Reshaping a nanobody against a RidA family protein

The target was a RidA family protein from Actinomycetes, and the sequence used may be only one domain of it. The site lay mainly along its N-terminal strand and the loop that follows, with a neighbouring strand and part of a helix alongside. Nothing here was measured, so every structure and outcome is a computed prediction.

Target sequence: MPEYIISEDLPEPAGPYSHVVRAGSMVWTAGFGPADPATGEIPDGIEAQTEATIDNVERALRAVSLGLGDVVKVTAHLQHLHEHFAPFNEVYARRFTGSRPVRTTVGSDLMNILVELDVVAAAPK

Starting nanobody, 124 residues: QVQLQESGGGLVQAGGSLRLSCAASGRTDSIGTMGWFRQAPGKEREFVAAIGWRRGRTYDADSVKGRFAISRDNAKNTVYLQMNSLKPEDTAVYYCAAHPETGFRLRPGGYDYWGQGTQVTVSS

Here is the predicted structure of the unmutated complex.
């Protein structure tokens, strides 16, 4: 039976969804943006927002005792795909080291943020 | 290794209040999250509220948000559910549950330890 999980390290979901779902060894996260979980502040610029967004993904994965190294798929949404792909990718490369998850990167209309990510992870056996 | 015992259930008139308690014993140092579930006759257990053991963060189901409040007393290894503005649809057996990970599990299968339950009946 799937586990539907709300992280205690992130703000309550803004709508009717969970932060994390675990089914067997597989884990799906919601989409996360760059807002600081304590203050709600959004840093300036794509580099800082990408760092903050990845930090929030890490917070979500902690609810199932996983980290970025367990991620197998990343979906990335960029408000300004053409302008921000390169600087986004620079930060991404520094954070997702070792294994290289599959990735989709697309342009999307985002609510007052530059980047949003969701991930799929797998627990090690 | 963790034992949970609920208390505080009973009969109450709609609009009234009750406070449930759940005392934890045994390996309480292994608890990461505690929560309350409820089960009405013929229905599945449903999530009510949860609290993080170490940091005290809480999460409430939408159906009880603003009416119920979960809290804890770590010195007594006890979690409380304050239930206000009770409605007949709140009638159920209320179960305390615990699991070792952080994060609020919204389904019963995410919890390792369960109490025996306490009946709450809200009359119209």
């Amino acid at each position: 039976m799937p586990e539907y999980i709300i992280s205690e390290d992130l703000p309550e979901p803004a709508g009717p969804y969970s932060h994390v779902v675990r089914a067997g060894s597989m884990v799906w996260t919601a989409g996360f943006g760059p807002a600081d979980p304590a203050t709600g502040e959004i840093p300036d610029g794509i580099e800082a927002q990408t760092e903050a967004t990845i930090d929030n993904v890490e917070r979500a994965l902690r609810a199932v005792s996983l980290g970025l190294g367990d991620v197998v798929k990343v979906t990335a949404h960029l408000q300004h795909l053409h302008e921000h792909f390169a600087p986004f990718n620079e930060v991404y490369a520094r954070r997702f080291t070792g294994s290289r998850p599959v990735r989709t990167t697309v342009g999307s209309d985002l609510m007052n943020i530059l980047v949003e990510l969701d991930v799929v992870a797998a627990a090690p056996k | 290794q963790v034992q949970l015992q609920e208390s505080g259930g009973g009969l109450v008139q709609a609009g009234g209040s009750l406070r449930l308690s759940c005392a934890a014993s045994g390996r309480t140092d292994s608890i990461g999250t505690m929560g309350w579930f409820r089960q009405a006759p013929g229905k599945e257990r449903e999530f009510v509220a949860a609290i993080g053991w170490r940091r005290g963060r809480t999460y409430d189901a939408d159906s009880v948000k603003g009416r119920f409040a979960i809290s804890r007393d770590n010195a007594k290894n006890t979690v409380y559910l304050q239930m206000n503005s009770l409605k007949p649809e709140d009638t159920a057996v209320y179960y305390c549950a615990a699991h070792p990970e952080t994060g609020f599990r919204l389904r019963p299968g995410g919890y390792d330890y369960w109490g025996q339950g306490t009946q709450v009946t809200v009359s119209s």

Residues are numbered sequentially along each chain, without an antibody numbering scheme. In the starting model, the binder's CDR3 paired its backbone with the target strand, Phe104 to target Ile6 and Leu106 to target Tyr4. In CDR2, Arg55 formed a salt bridge with target Asp9, Arg57 lay against Glu8, and Tyr59 against Ile6 and Glu12. Framework Lys65 also paired with Glu12. Each variant was made from the best design so far, the incumbent, and compared with it. All mutations were in the binder.

1. Mutating glycine 110 to arginine in CDR3 gave a variant inferior by the score. The glycine had only grazed target Glu3, whereas the arginine packed against it and formed a salt bridge. However, it also sat near the positive target Arg22, and binder Glu101 lost its salt bridge to that residue. The new ion pair apparently did not repay these costs, and the starting design stayed.

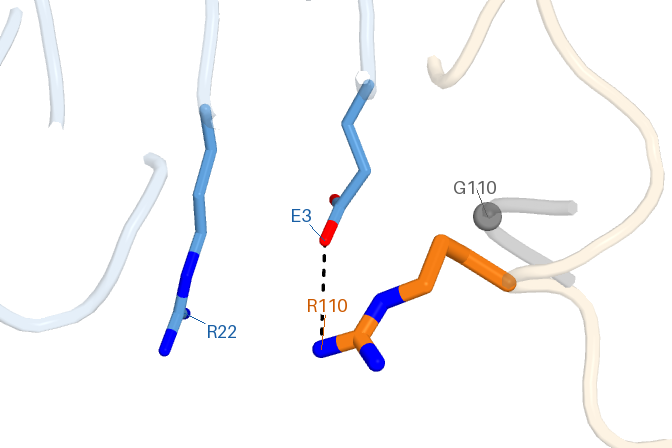
Glycine 110 to arginine near target Glu3 and Arg22, with the old side chain gray, the new one orange and target residues blue. Only one of the repeated predictions is pictured each time, with dashes for its possible hydrogen bonds; the text goes by what most predictions agree on, which may be fewer bonds.

2. With arginine 107 changed to asparagine in CDR3, the design was superior by the score and became the incumbent. The arginine had simply rested on target Tyr4. Asparagine kept that packing and added hydrogen bonds to the backbone of target Pro2 and Tyr4. A short amide suits exposed backbone groups, which probably explains the gain.

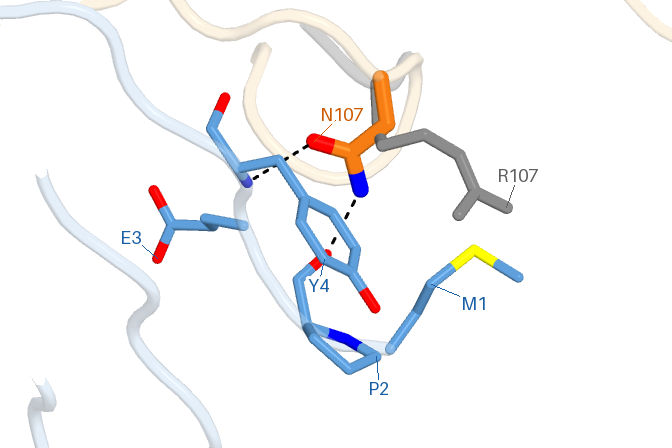
Arginine 107 to asparagine beside target Met1, Pro2, Glu3 and Tyr4.

3. This variant combined glycine 52 to isoleucine and tyrosine 59 to arginine in CDR2 with threonine 102 to phenylalanine and leucine 106 to lysine in CDR3. By the score it was far inferior, and no reliable complex was predicted. Tyr59 and Leu106 had both packed on target Ile6, so two charges now replaced its nonpolar cover, while bulk arrived at two lightly touching positions. No single mutation could be blamed.

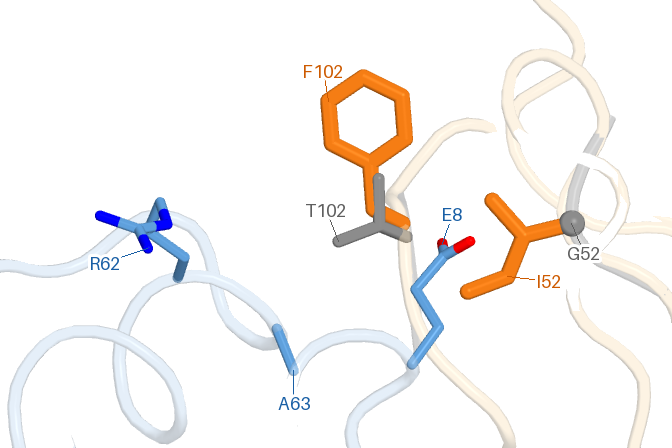
Threonine 102 to phenylalanine and glycine 52 to isoleucine near target Glu8, Arg62 and Ala63, laid onto the earlier design's pose.

4. Glycine 103 to arginine, in CDR3, proved far inferior by the score. The glycine's backbone had hydrogen-bonded to target Glu8, and with arginine the model found no dependable placement. This part of the loop may need glycine's small size or its unusual backbone freedom.

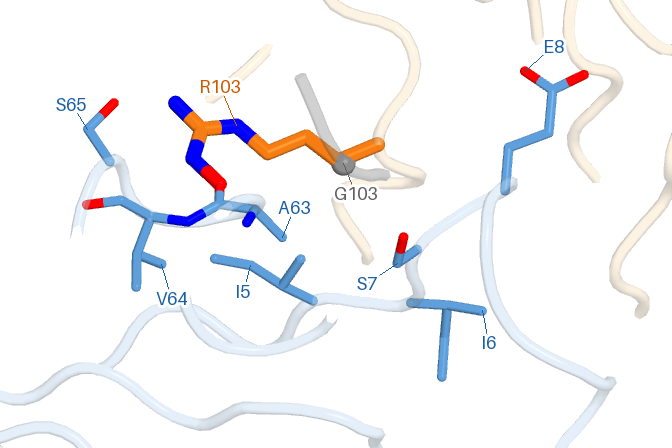
Glycine 103 to arginine between target Ile5 to Glu8 and Ala63 to Ser65.

5. Changing asparagine 107 to proline left the design far inferior by the score, without a trustworthy pose. Proline could not supply the amide that had bonded to the backbone of target Pro2 and Tyr4. Its ring may also have distorted the neighbouring strand pairing.

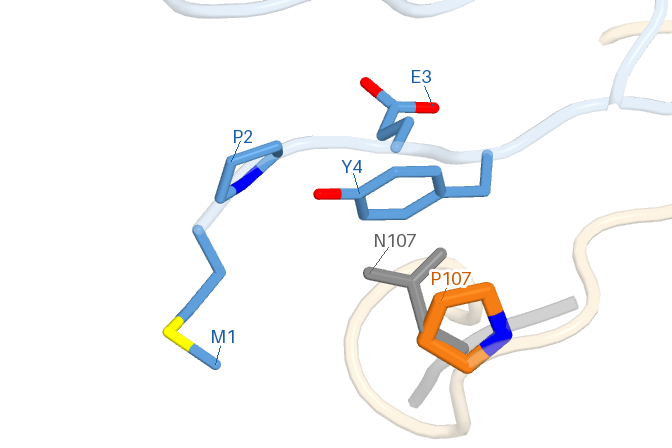
Asparagine 107 to proline beside target Met1 to Tyr4.

6. Tyrosine 59 to valine was far inferior by the score. The tyrosine had lain against target Ile6 and Glu12, but valine scarcely reached Ile6. Binder Arg55 and Arg57 gained contacts with target Glu8 and Leu10, respectively, without making up the difference. Valine was probably too short to cover the nonpolar Ile6.

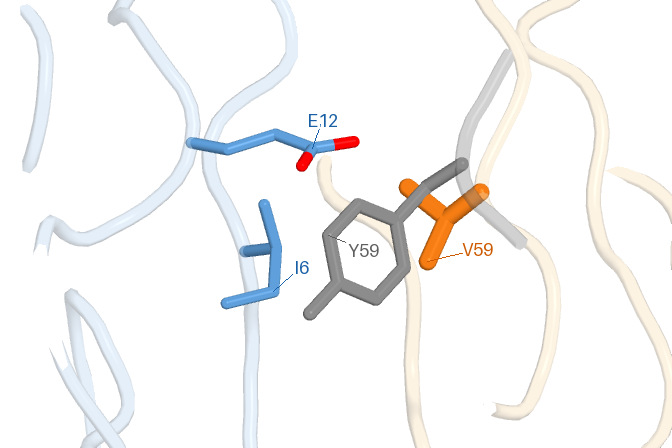
Tyrosine 59 to valine near target Ile6 and Glu12.

7. Two CDR2 mutations, arginine 55 to lysine and arginine 57 to valine, together were superior by the score and were carried forward. Lysine preserved the salt bridge with target Asp9. Valine still packed on target Glu8, though the arginine's hydrogen bond to that residue's backbone was gone. These contacts did not explain the improvement, and neither mutation was tested alone.

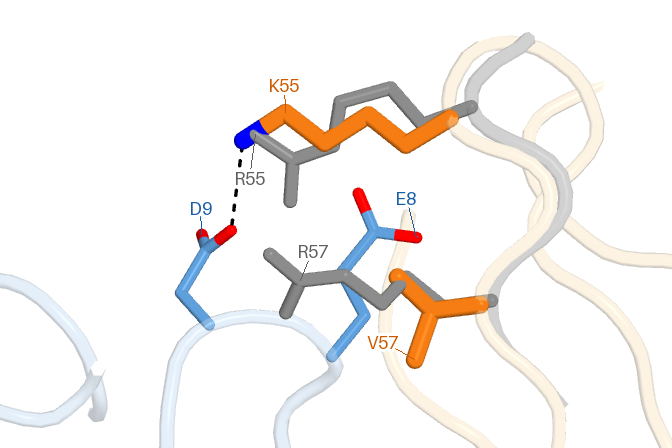
Arginine 55 to lysine and arginine 57 to valine at target Glu8 and Asp9.

8. Pairing tyrosine 59 to arginine with phenylalanine 104 to threonine produced a variant far inferior by the score. Arg59 kept the tyrosine's packing, added a salt bridge with target Glu12, and bonded to the backbone of Ser7 and Leu10. Thr104 retained the backbone bond to target Ile6 but lost the packing on Ile6 and Glu8. That loss may have outweighed the polar gains, although the two effects could not be separated.

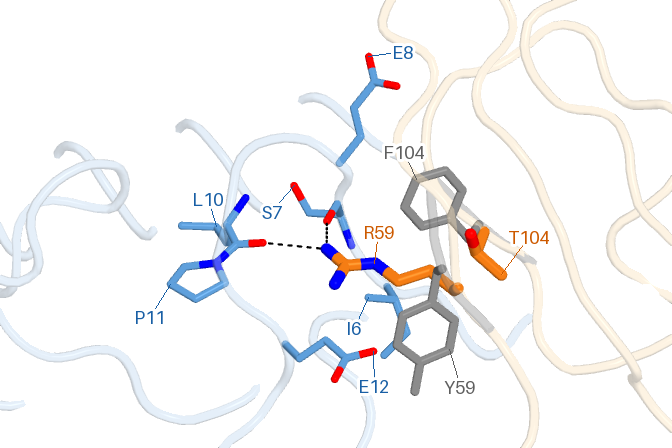
Tyrosine 59 to arginine and phenylalanine 104 to threonine along target Ile6 to Glu8 and Leu10 to Glu12.

9. On its own, threonine 102 to lysine was far inferior by the score. Lysine packed on target Glu8 as threonine had, and gained a salt bridge with Asp9, but it came close to target Arg62. In this orientation, repulsion between the positive charges may have cost more than the bridge returned.

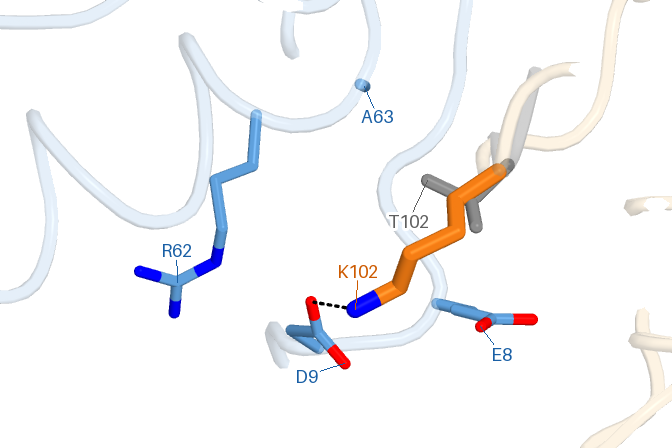
Threonine 102 to lysine among target Glu8, Asp9, Arg62 and Ala63.

10. Replacing phenylalanine 104 with proline also came out far inferior by the score. The backbone bond and packing with target Ile6 survived, but the packing on Glu8 did not. Binder Glu101, Thr102 and Arg105 lost contacts with target Val64, Glu8 and Ala63, respectively, even as Arg54 and Lys55 gained some in CDR2. The rigid ring seems to have unsettled CDR3.

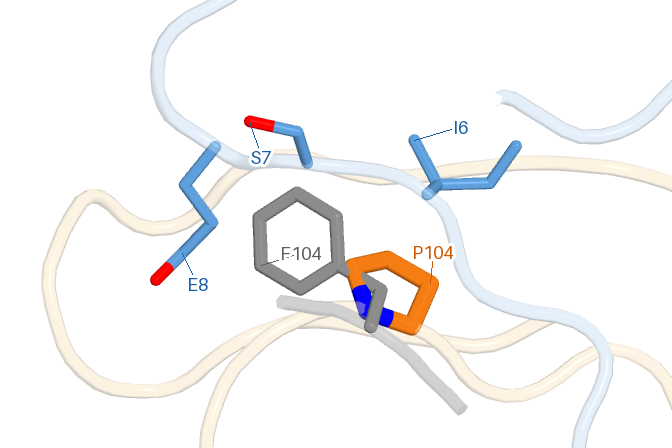
Phenylalanine 104 to proline against target Ile6, Ser7 and Glu8.

11. Threonine 33 to alanine in CDR1 came with threonine 102 to lysine, phenylalanine 104 to isoleucine and leucine 106 to threonine. The combination was superior by the score, and all four entered the incumbent. Position 33 had no stable target contact before or after. Lys102 now packed on target Ala63 instead of Glu8, without the close approach to Arg62, which may be why it was tolerated here. Ile104 kept the backbone bond to target Ile6 and packed on Glu8 alone. Thr106 kept its pairing with target Tyr4 and traded leucine's packing for another hydrogen bond to that backbone. Elsewhere, binder Arg54 and Lys55 gained backbone bonds to Glu8, Arg54 bridged to Asp9, and Glu101 drew away from the target. The credit belonged to the set.

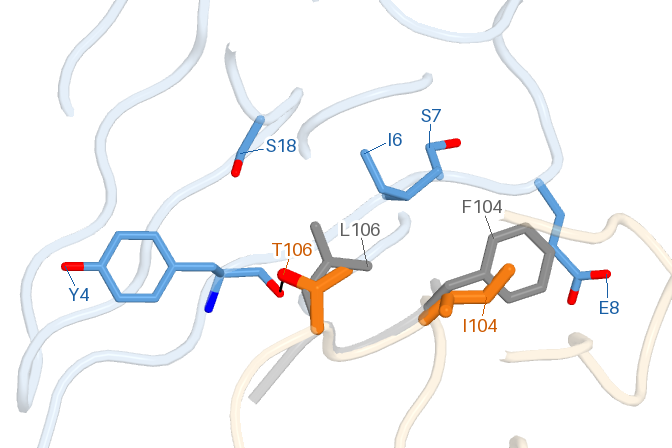
Phenylalanine 104 to isoleucine and leucine 106 to threonine near target Tyr4, Ile6, Ser7, Glu8 and Ser18.

12. Glycine 52 to lysine plus asparagine 107 to tyrosine was far inferior by the score, and the predicted placement was too uncertain to interpret. The variant put a long side chain where glycine had just brushed target Glu8, and removed the amide serving target Pro2 and Tyr4. Either could have been responsible.

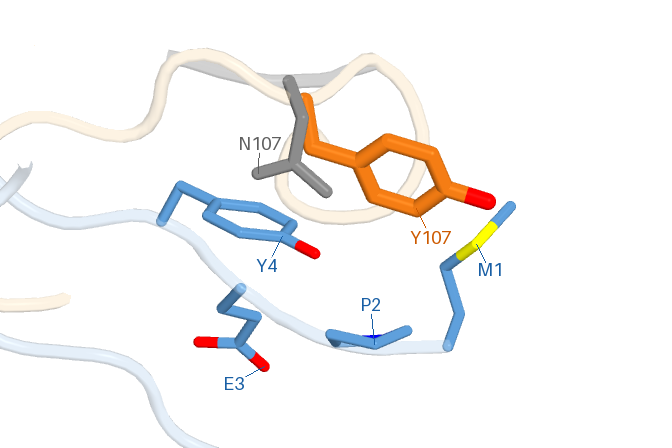
Asparagine 107 to tyrosine near target Met1 to Tyr4, laid onto the earlier design's pose.

13. Arginine 105 to tryptophan, in CDR3, was inferior by the score. The arginine had packed on target Ile5 and formed a salt bridge with Glu3. Tryptophan packed on both and hydrogen-bonded to Glu3, while binder Glu101 regained target Arg22 and Ile104 reached Ile6. The added contacts did not account for the decline, though the bulky ring may have fitted poorly.

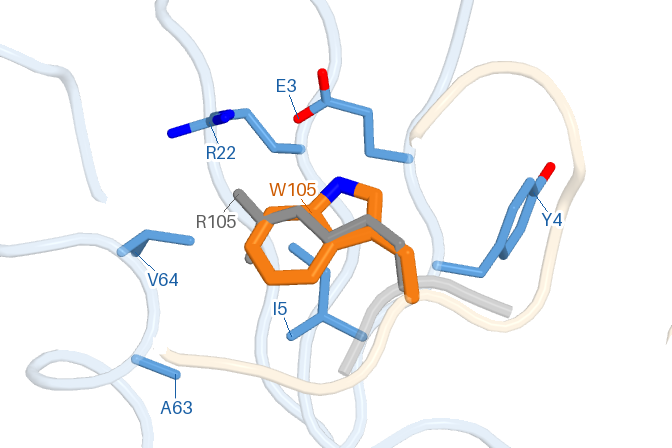
Arginine 105 to tryptophan near target Glu3, Tyr4, Ile5, Arg22, Ala63 and Val64.

14. Arginine 54 to asparagine in CDR2, with arginine 105 to histidine, asparagine 107 to isoleucine and glycine 109 to aspartate in CDR3, was far inferior by the score. Asn54 kept its backbone bond to target Glu8 but lost the salt bridge to Asp9. His105 stayed on target Ile5, with a hydrogen bond replacing the bridge to Glu3. Ile107 packed on target Glu3 and Tyr4 without asparagine's hydrogen bonds, and Asp109 settled against Met1. The losses at 54 and 107 were plausible causes, but neither was isolated.

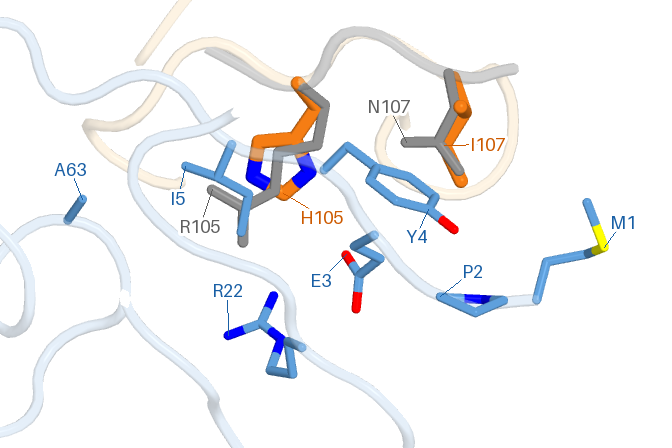
Arginine 105 to histidine and asparagine 107 to isoleucine near target Met1 to Ile5, Arg22 and Ala63.

15. The next variant carried glycine 52 to tyrosine, arginine 54 to threonine, tyrosine 59 to asparagine and arginine 105 to lysine. It was far inferior by the score and yielded no credible complex. It enlarged position 52, removed a charge facing target Asp9, and replaced the ring on Ile6 with a small polar group. The conservative change at 105 could not be judged amid all that.

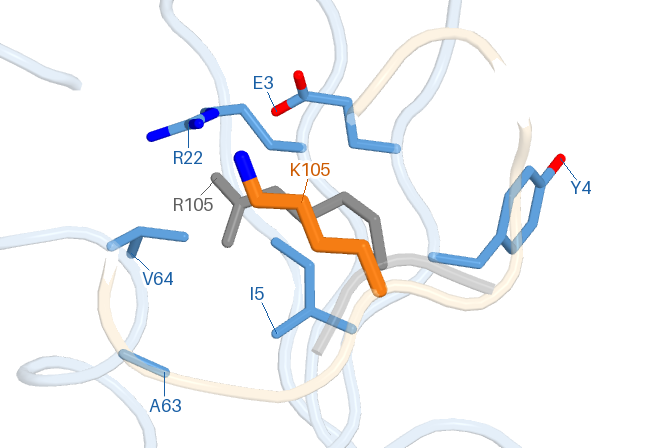
Arginine 105 to lysine near target Glu3, Tyr4, Ile5, Arg22, Ala63 and Val64.

16. Arginine 105 to valine was superior by the score and gave a new incumbent. Valine only skimmed target Glu3, Tyr4 and Ile5, giving up arginine's salt bridge and packing. However, binder Lys102 left target Ala63 and took over the bridge to Glu3, while Gly103 formed a backbone-to-backbone bond with Ala63. A smaller side chain probably let the loop settle closer, which would also fit tryptophan's result.

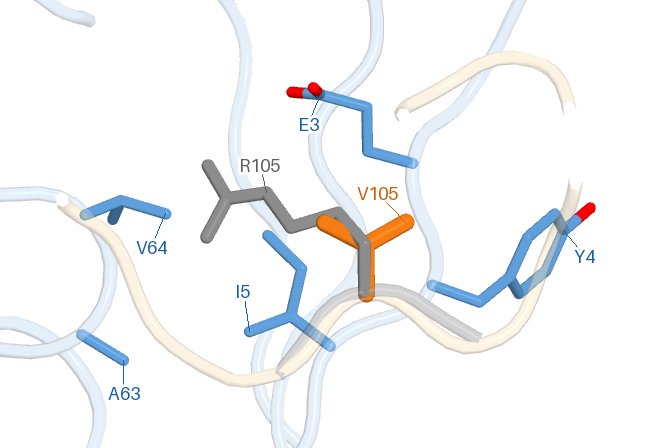
Arginine 105 to valine near target Glu3, Tyr4, Ile5, Ala63 and Val64.

17. Tyrosine 59 to isoleucine was roughly level by the score, so tyrosine stayed. Isoleucine lost the contact with target Glu12 but still packed on Ile6, which valine had hardly reached. Although the backgrounds differed, this suggested that covering Ile6 was the position's main job.

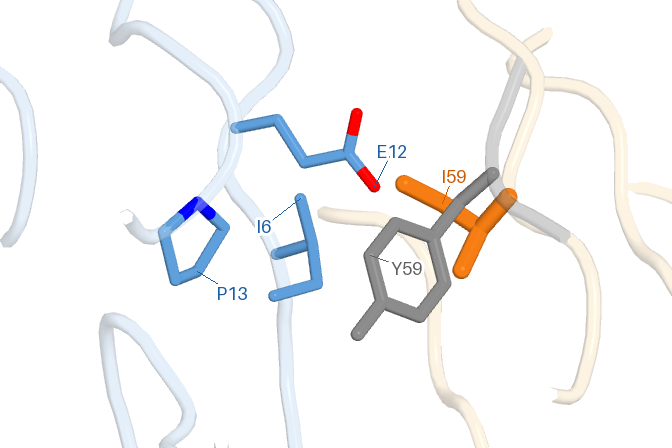
Tyrosine 59 to isoleucine near target Ile6, Glu12 and Pro13.

18. Glycine 52 to leucine, lysine 55 to glutamine, glycine 103 to lysine and threonine 106 to isoleucine together were far inferior by the score. Leu52 still only brushed target Glu8. Gln55 lost lysine's hold on Glu8 and Asp9, and binder Arg54 and Gly56 let go too. Lys103 exchanged the backbone bond to target Ala63 for packing on Ile5 and a bridge to Glu3, close to the like-charged Arg22. Ile106 stayed paired with target Tyr4 and packed on it and Ile6, but lost threonine's extra hydrogen bond. The release of CDR2 probably mattered, whichever mutation caused it.

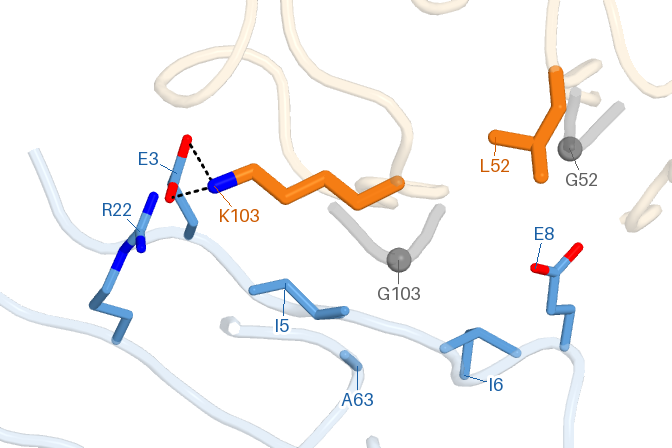
Glycine 103 to lysine and glycine 52 to leucine near target Glu3, Ile5, Ile6, Glu8, Arg22 and Ala63.

The best design overall was variant 16, far superior to the start by the score and with a confidently predicted interface. It carried Ala33, Lys55, Val57, Lys102, Ile104, Val105, Thr106 and Asn107.

Final sequence: QVQLQESGGGLVQAGGSLRLSCAASGRTDSIGAMGWFRQAPGKEREFVAAIGWRKGVTYDADSVKGRFAISRDNAKNTVYLQMNSLKPEDTAVYYCAAHPEKGIVTNPGGYDYWGQGTQVTVSS

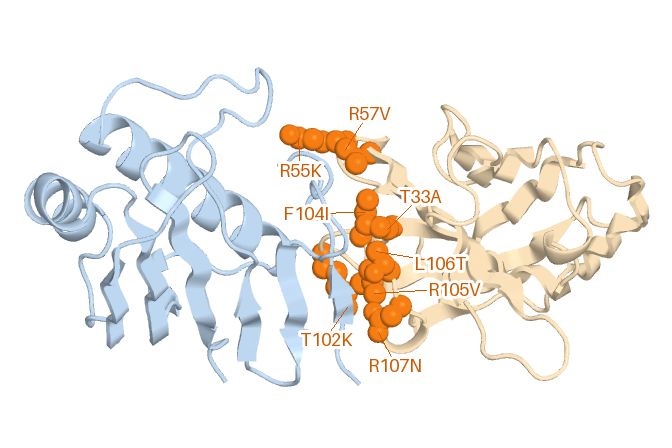
The whole final complex, with the target pale blue, the binder pale orange and side chains that differ from the start as orange spheres.

For this target, the predictions favored a CDR3 running along the N-terminal strand, with binder positions 104 and 106 pairing their backbones with target Ile6 and Tyr4. They favored a nonpolar side chain at 104 that reached target Glu8, a small one at 105, glycine at 103, and asparagine at 107 to bond to the target backbone. In CDR2, the best model held target Glu8 through the backbone of residues 54 to 57, met Asp9 with positive side chains at 54 and 55, and covered Ile6 with a sufficiently long, largely nonpolar residue at 59. Lys65 and Lys102 paired with target Glu12 and Glu3.

The predictions disfavored proline at 104 or 107, tryptophan at 105 and valine at 59. Every variant that enlarged Gly52 fared badly, though always alongside other mutations. Positive charges near target Arg22 or Arg62 called for caution, even though the final Lys102 was tolerated near Arg22, and a new salt bridge alone was no guarantee of better predicted binding.